# Side-chain changes in a nanobody directed at a Polaromonas guanylate cyclase

Target, guanylate cyclase from Polaromonas (possibly a single domain): MALQEHQQELDQQLAQFHRAFECGGLHGALHYLNARTSFRYTAIYRLDGQMMRNIFLYDRQGENPTSLSEVPLGDSFCQFVLRDNGFNTANSANDVRLLGNPYQGVLNSYYGLPLSRKAGTIYGTFCHFDVLPMEIPDSEIALLEAVSPMLMDQLD

Starting nanobody (VHH): QVQLQESGGGLVQAGDSLRLSCTTSGSIHDFKGMGWFRQAPGEEREFGASINSGGSTNYADSVKGRFTISRDNAKNTVYLQMNSLKAEDTAVYYCAAVGPPRRGTPGDYSYWGQGTQVTVSS

A model of the two together, with the target as the first chain:
Amino acid sequence: MALQEHQQELDQQLAQFHRAFECGGLHGALHYLNARTSFRYTAIYRLDGQMMRNIFLYDRQGENPTSLSEVPLGDSFCQFVLRDNGFNTANSANDVRLLGNPYQGVLNSYYGLPLSRKAGTIYGTFCHFDVLPMEIPDSEIALLEAVSPMLMDQLD
Amino acid sequence: QVQLQESGGGLVQAGDSLRLSCTTSGSIHDFKGMGWFRQAPGEEREFGASINSGGSTNYADSVKGRFTISRDNAKNTVYLQMNSLKAEDTAVYYCAAVGPPRRGTPGDYSYWGQGTQVTVSS
């Protein structure tokens, strides 16, 4: 019963994601995914050498700051996403794993997953993040894992 | 095995200064970051200050302008200079470091000191 309800919710969410993607492309898709959460930002970054380059940014406040356009891999939380096949912090200020990272206490919440090309090589990351602490529900993580291959179909 | 040893804690008056030291048995160059967390009774441990391998520093808002982190690579020591201490700074202060994985363990490893008590009386 509970598993069937969760599967029905996921199927509906996937249908809604597909419609958002058809109507608005990647921006529509990121808007849909962001709107399901309280995170200010939803983004896709491409790995270019030792730099993470922003490919898409949805900022629910509409400011779209250019300071998020690129960041060295070693300064970003993306390094942990790529190393550990995902990264999740609900409050970076309390997270010892981030000691010495320039964004500790600046980006207080972050969830990211790796994006891989069909050949298996790393493309980059998908992430939700905010300056405020917050958690991401397991059901939302399940949705993000399910849609990540569809995002890759449109990214190269 | 890498060990972190704090010193310099104690009882001081509000407005006083205190300097904490954290000495590591390993080379300080081996850590991606070192710094200080603190925990008051009944509260979650919180970040205070850090210094990374490149020398860049970061501070929690609650201590900015009053606390300064520094390091002495030759002594394998990180310092926390705490000025204008307030009663709300009363906590156990933990030195921490993040460095290369231990043998047989994937990913970075977190190293912790035992903690040193700082008590600020009014």

The starting binder meets helical residues Arg83, Ala93 and Asn94 of the target and loop residues Val96, Leu99, Gly100 and Gln104. Its framework residues Phe37, Phe47 and Trp112 supply aromatic packing, CDR2 hydrogen-bonds to the loop backbone, and Asp108 of CDR3 forms a salt bridge with target Arg83. Numbering is sequential along each chain rather than by an antibody scheme.

All structures and outcomes here are computational predictions, not laboratory measurements. Each mutant is made from, and compared with, the best design so far, called the template.

## 1. S50R

S50R, in CDR2, is predicted to strongly disfavor binding. The template's small Ser50 packs against target Leu99, whereas the arginine mutant has no reliable bound arrangement. In this setting, the long, charged side chain may be difficult to accommodate.

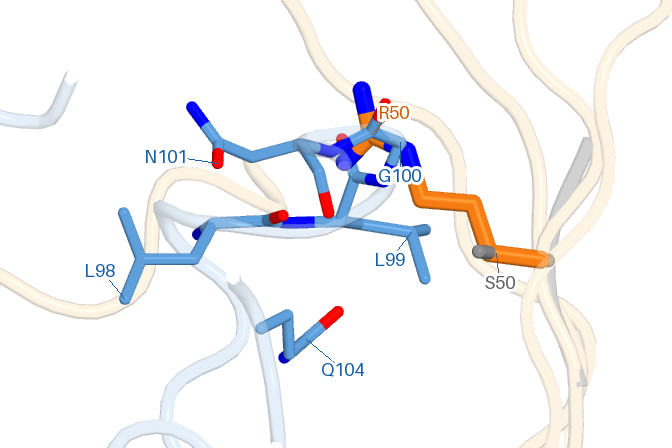
S50R overlaid on the template pose near target Leu99, Gly100 and Gln104, with the old side chain gray, the new one orange and target residues blue. Here and below, any dashes link polar atoms that lie close in one sampled model; the text follows the consensus of the predictions, so the two can differ.

## 2. M34I+A97L+V98Q

If tested, M34I+A97L+V98Q should come out far behind the template. Binder Met34 and Ala97 only graze target Leu99, while Val98 packs against Val96 and Leu99. The mutant cannot be placed with confidence. A polar glutamine could suit that hydrophobic patch poorly, but the three changes are not separable.

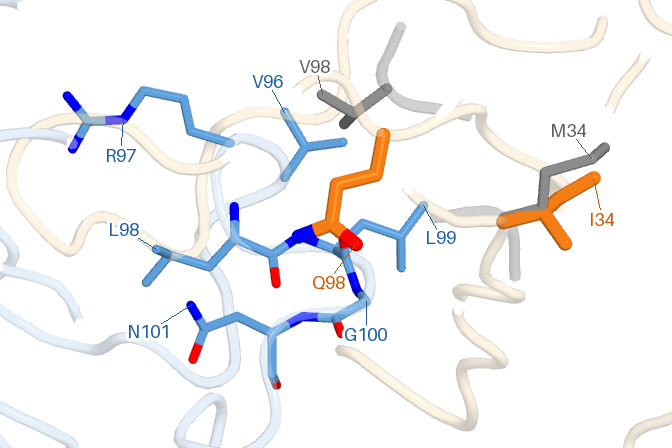
V98Q and M34I overlaid on the template pose near target Val96 and Leu99.

## 3. A97N

The A97N mutant's predicted affinity sinks below the template's. Ala97, at the base of CDR3, makes only marginal contact with target Leu99, yet with asparagine the binding mode becomes uncertain. That contact explains little; the larger, polar residue may disturb the footing of the loop.

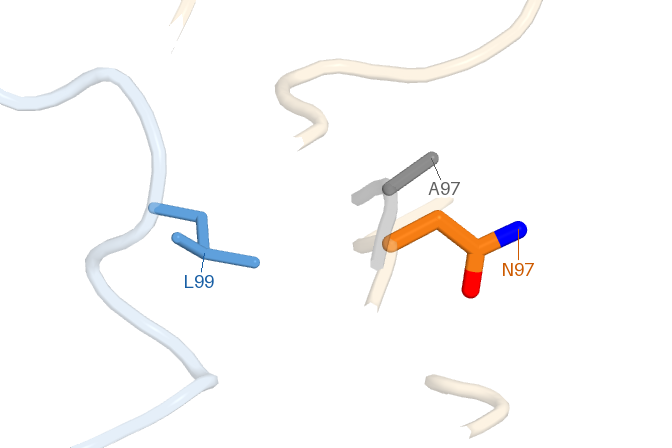
A97N beside target Leu99.

## 4. K32Q

K32Q likely disfavors complex formation by a wide margin. Lys32 of CDR1 lies near target Arg83, so a neutral glutamine removes a potential repulsion between positive charges. Nevertheless, no dependable complex emerges. The contacts do not explain this, and relieving the like charge is apparently not enough.

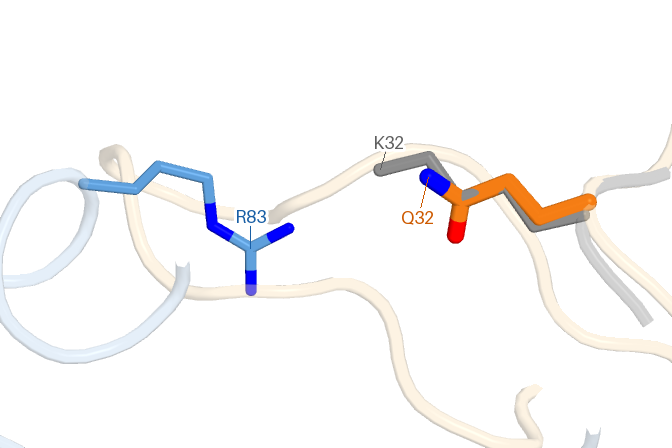
K32Q overlaid on the template pose near target Arg83.

## 5. G35A+N52S+N58F

The predicted effect of G35A+N52S+N58F is much weaker binding. Binder Gly35 brushes target Leu99, while Asn52 and Asn58 hydrogen-bond to the backbone of target Gly100 and Gln104, respectively. The mutant's placement is unresolved. Serine has a shorter reach and phenylalanine lacks a polar group, so loss of those bonds is a plausible cause, though no change is isolated.

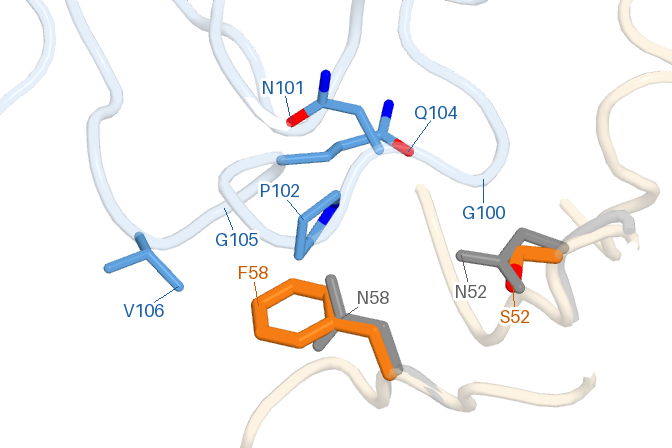
N58F and N52S overlaid on the template pose near target Gly100 and Gln104.

## 6. K32H+P106L+Y109L

K32H+P106L+Y109L is predicted to render the binder more potent at binding the target. The largely neutral His32 lightly touches target Leu99, and the like-charge pairing with Arg83 disappears. CDR3 positions 106 and 109 make no sustained target contact before or after, so any effect there may come through the loop's shape. Credit cannot be divided, and the mutant becomes the template with all three changes.

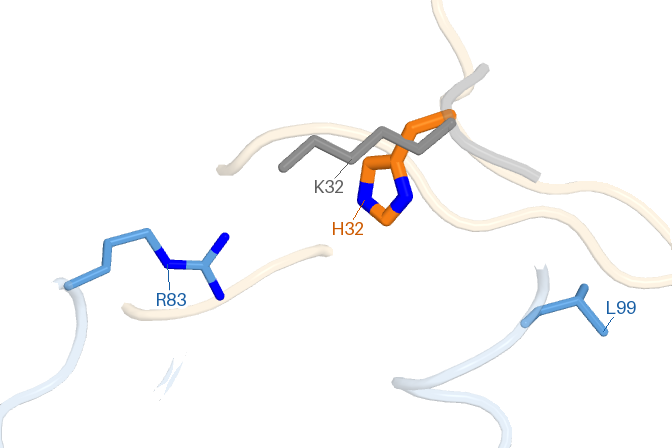
K32H with target Arg83 and Leu99.

## 7. S110V

S110V, in CDR3, is predicted to strongly favor binding. Ser110 packs against target Val96 alone, whereas valine also reaches Arg97. Its branched, nonpolar side chain plausibly suits Val96 and the aliphatic stem of the arginine better than a hydroxyl does.

Other CDR3 contacts reorganize. The backbone at binder Arg102 and Gly104 now hydrogen-bonds to target Arg83, and binder Leu106 packs against Phe80. Binder Val98 loses contact with Val96, and Asp108 gives up its salt bridge, which thus appears dispensable. This mutant is the new template.

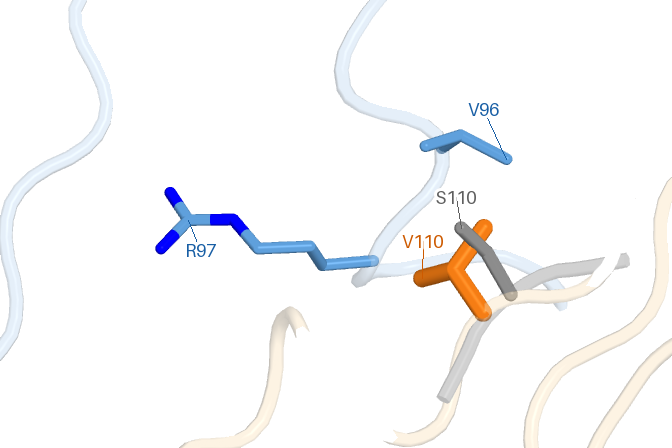
S110V with target Val96 and Arg97.

## 8. H29S+H32K+S50R

If tested, H29S+H32K+S50R should come out ahead of the template. Binder position 29 stays clear of the target, while His32 and Ser50 trade glancing contacts for firmer ones as the pose shifts. The restored Lys32 hydrogen-bonds to the backbone of target Gly74 and packs against Gly100. Arg50 lies along target Ala93, Leu99 and Gln104, hydrogen-bonding to the Ala93 backbone and to Gln104.

In CDR3, Leu106 gains packing against target Leu82, and the backbone at Gly107 and Asp108 gains bonds to Arg83 and Gln79, respectively. Framework contacts are the cost: Phe37 leaves target Asn94, and Phe47 loses its backbone bond to Asn94 and its packing on Leu99.

Arginine fares very poorly in mutant 1, which also has Lys32, so its value seems to depend on context, probably the altered CDR3. All three changes pass into the template.

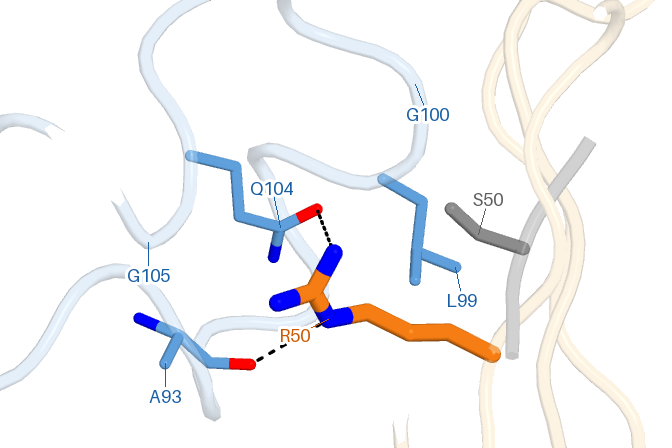
S50R with target Ala93, Leu99 and Gln104.

## 9. V98Y

The V98Y mutant's computed affinity falls far below the template's. Binder Val98 packs against target Leu99, and with tyrosine no convincing complex is found. The position seems to need a compact hydrophobic residue, with too little room for an aromatic ring.

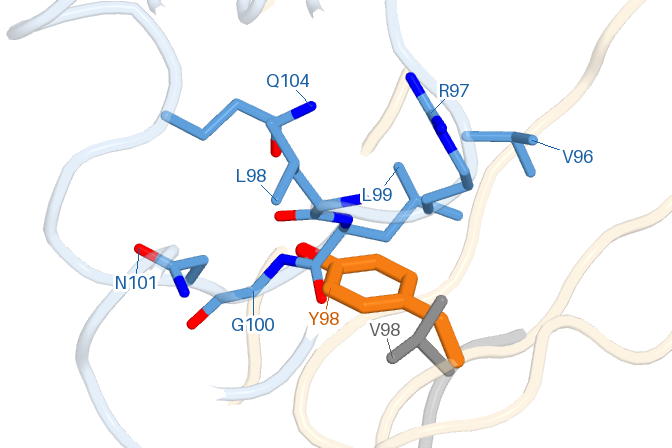
V98Y overlaid on the template pose near target Val96, Leu99 and Gly100.

## 10. K32Y+R50S+L106P

K32Y+R50S+L106P likely disfavors complex formation markedly. Binder Tyr32 loses the bond to target Gly74, and Ser50 only skims the loop that arginine gripped. Pro106 makes no lasting contact, whereas leucine packed against target Leu73, Gln79 and Leu82.

Binder Gly107 and Asp108 also lose bonds to Arg83 and Gln79. The earlier framework contacts of Phe37 and Phe47 return, suggesting a slide toward the previous pose, but they do not compensate. No single change can be blamed.

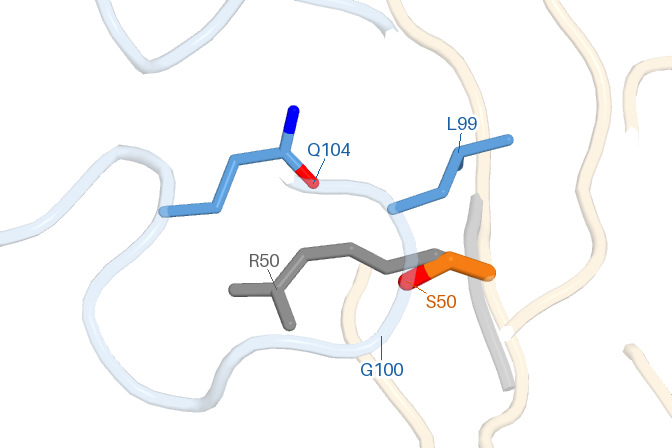
R50S near target Leu99, Gly100 and Gln104, with the template overlaid on the mutant's pose.

## 11. G107L

The expected effect of G107L is much weaker binding. Binder Gly107 hydrogen-bonds through its backbone to target Arg83, and the leucine mutant has no well-defined position on the target. Glycine may permit a close approach or a backbone conformation that leucine cannot.

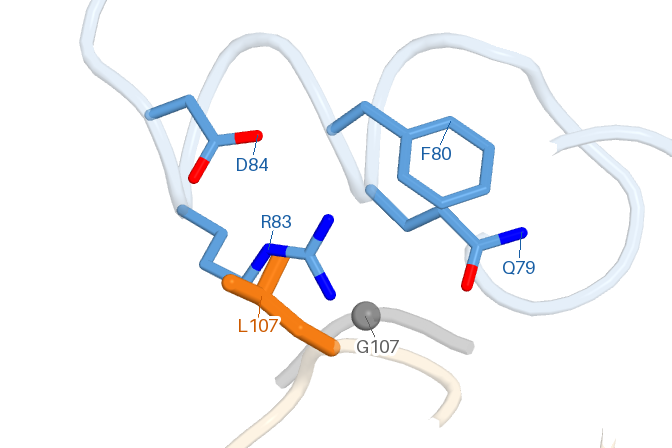
G107L overlaid on the template pose near target Gln79, Phe80 and Arg83.

## 12. D108N

D108N is expected to render the binder far less potent. Binder Asp108 makes backbone hydrogen bonds with target Gln79 and Arg83, bonds additionally to Gln79 through its side chain, and packs against Phe80. Asparagine retains only the backbone bond to Arg83, and neighboring Gly107 loses its own. Since the two side chains are similar in size, the carboxylate appears to matter.

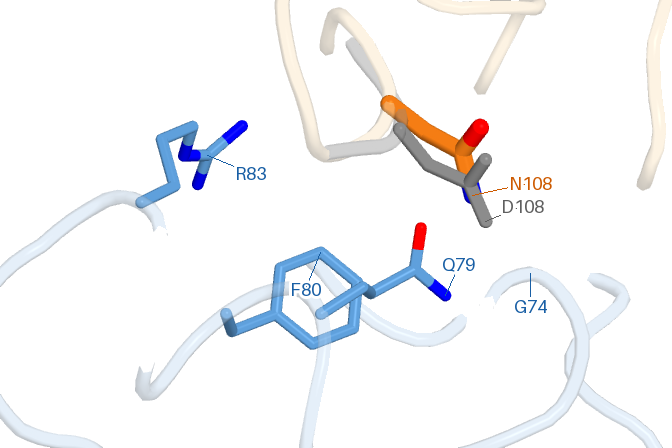
D108N with target Gln79, Phe80 and Arg83.

## 13. D108S

D108S, in the same CDR3 segment, is predicted to strongly disfavor binding. Like asparagine, serine keeps the backbone bond to target Arg83 but loses Gln79 and Phe80, and binder Gly107 again releases Arg83. A small hydroxyl seems no substitute for the aspartate.

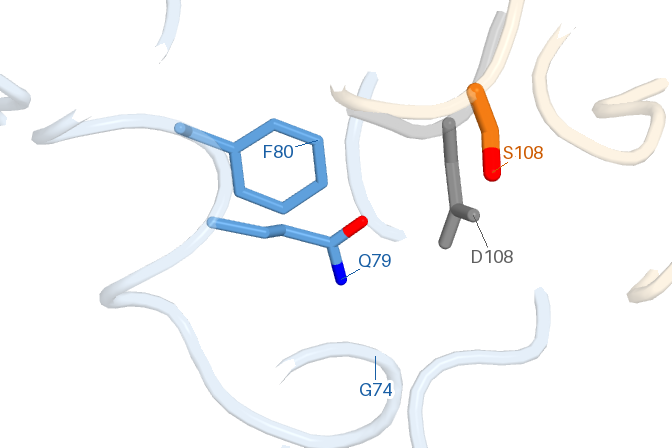
D108S with target Gln79 and Phe80.

## 14. R50A

If tested, R50A should come out far behind the template. Alanine merely grazes target Leu99 and Gly100, forfeiting the arginine's packing and its bonds to Ala93 and Gln104. Binder Lys32 leaves Gly74 and Gly100 for the like-charged Arg83, Leu106 loses Leu82, and Phe37 and Phe47 regain their earlier contacts with target Asn94. This single change suggests that Arg50 holds the shifted pose on which other contacts depend.

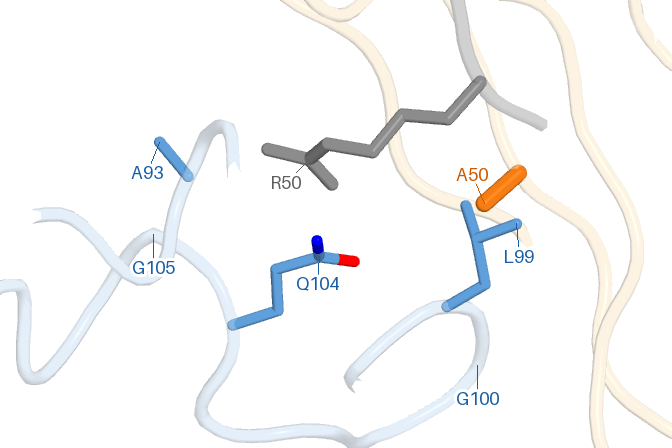
R50A with target Ala93, Leu99 and Gln104.

## 15. L109Y

The L109Y mutant's predicted affinity drops far below the template's. Binder Leu109 has only a fleeting contact with target Arg83, yet restoring tyrosine leaves the complex ill-defined. The contacts offer no clear explanation. Because the starting binder does dock with Tyr109, the ring may conflict specifically with the rearranged CDR3.

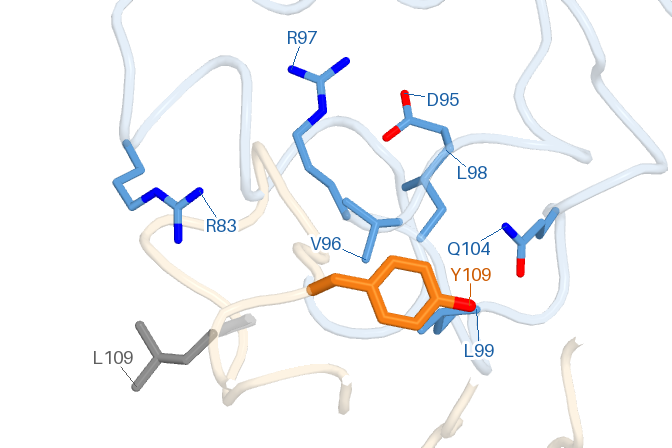
L109Y overlaid on the template pose near target Arg83, Val96 and Arg97.

## 16. R50L+V98W+L106M

R50L+V98W+L106M likely disfavors complex formation severely. No trustworthy pose replaces the contacts of binder Arg50 with target Ala93, Leu99 and Gln104, of Val98 with Leu99, and of Leu106 with Leu73, Gln79 and Leu82. Leucine cannot make arginine's hydrogen bonds, and tryptophan is even bulkier than the tyrosine of mutant 9. Either could suffice, so the effect of methionine remains unknown.

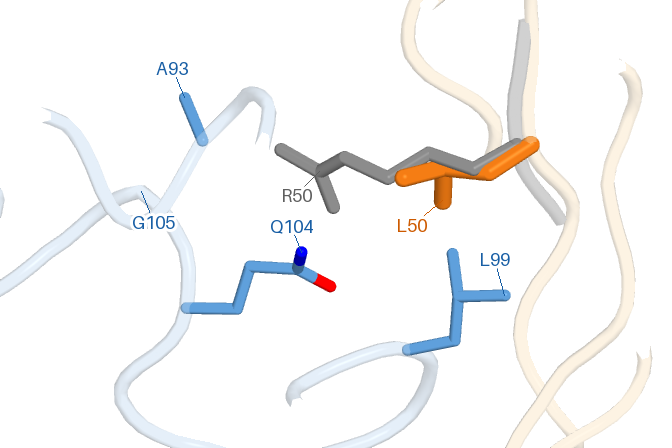
R50L overlaid on the template pose near target Ala93, Leu99 and Gln104.

## 17. D108E

The predicted effect of D108E is much weaker binding. Glutamate keeps the charge but only brushes target Gln79, Phe80 and Arg83, losing the aspartate's hydrogen bonds, and binder Gly107 also loses Arg83. Together with the asparagine and serine mutants, this suggests that the position requires both a carboxylate and a short reach.

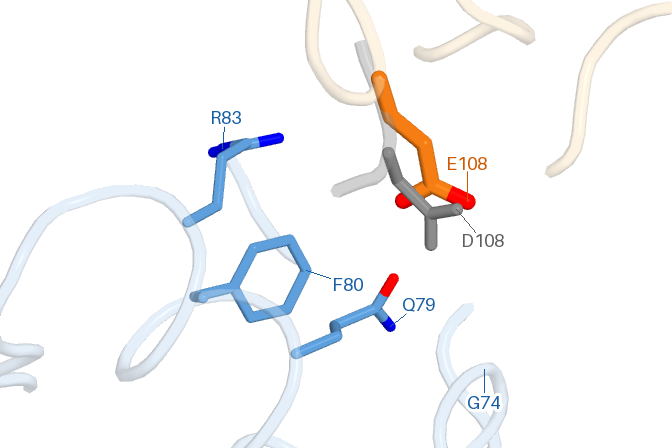
D108E with target Gln79, Phe80 and Arg83.

## The best design and the target's preferences

The best design is mutant 8, predicted to bind far better than the starting nanobody and to form a well-defined interface. It carries H29S+S50R+P106L+Y109L+S110V, with position 32 back at lysine.

Final sequence: QVQLQESGGGLVQAGDSLRLSCTTSGSISDFKGMGWFRQAPGEEREFGARINSGGSTNYADSVKGRFTISRDNAKNTVYLQMNSLKAEDTAVYYCAAVGPPRRGTLGDLVYWGQGTQVTVSS

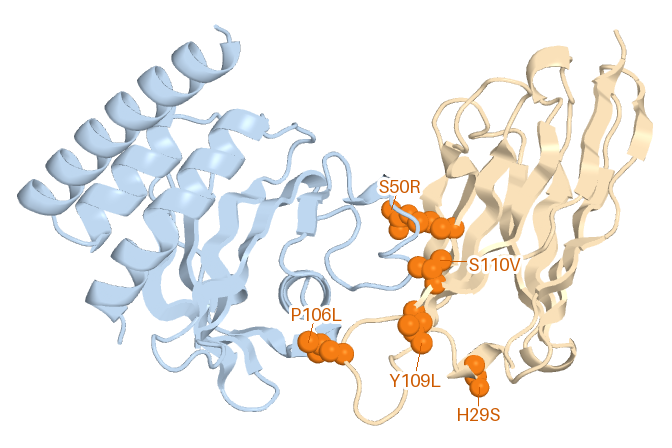
The final complex, with the target pale blue, the binder pale orange and side chains that differ from the start shown as orange spheres.

Against the target's hydrophobic loop, the predictions favor compact nonpolar side chains: binder Val110 on Val96 and Arg97, and Val98 on Leu99. Framework Phe37 and Trp112 add aromatic packing here, and Phe47 rests on target Asn94, although these three positions are never varied.

Along the target's helical surface from Leu73 to Arg83, the predictions favor Gly107 and Asp108, which hydrogen-bond to Arg83 and Gln79. Leu106 supplies adjacent hydrophobic packing and Leu109 may support the loop, but only the latter is changed in isolation. With this CDR3 in place, position 50 favors arginine, long enough to pack across target Ala93, Leu99 and Gln104 and polar enough to bond to Ala93 and Gln104. In that pose, binder Lys32 reaches the backbone of target Gly74.

The predictions argue against aromatic bulk at binder positions 98 and 109, leucine at 107, a neutral or longer replacement for Asp108, and shortening Arg50 in the final pose. In the starting context they also disfavor Asn97, Gln32 and Arg50 alone. Overall, they favor close-fitting packing and well-placed hydrogen bonds over simple matching of charges.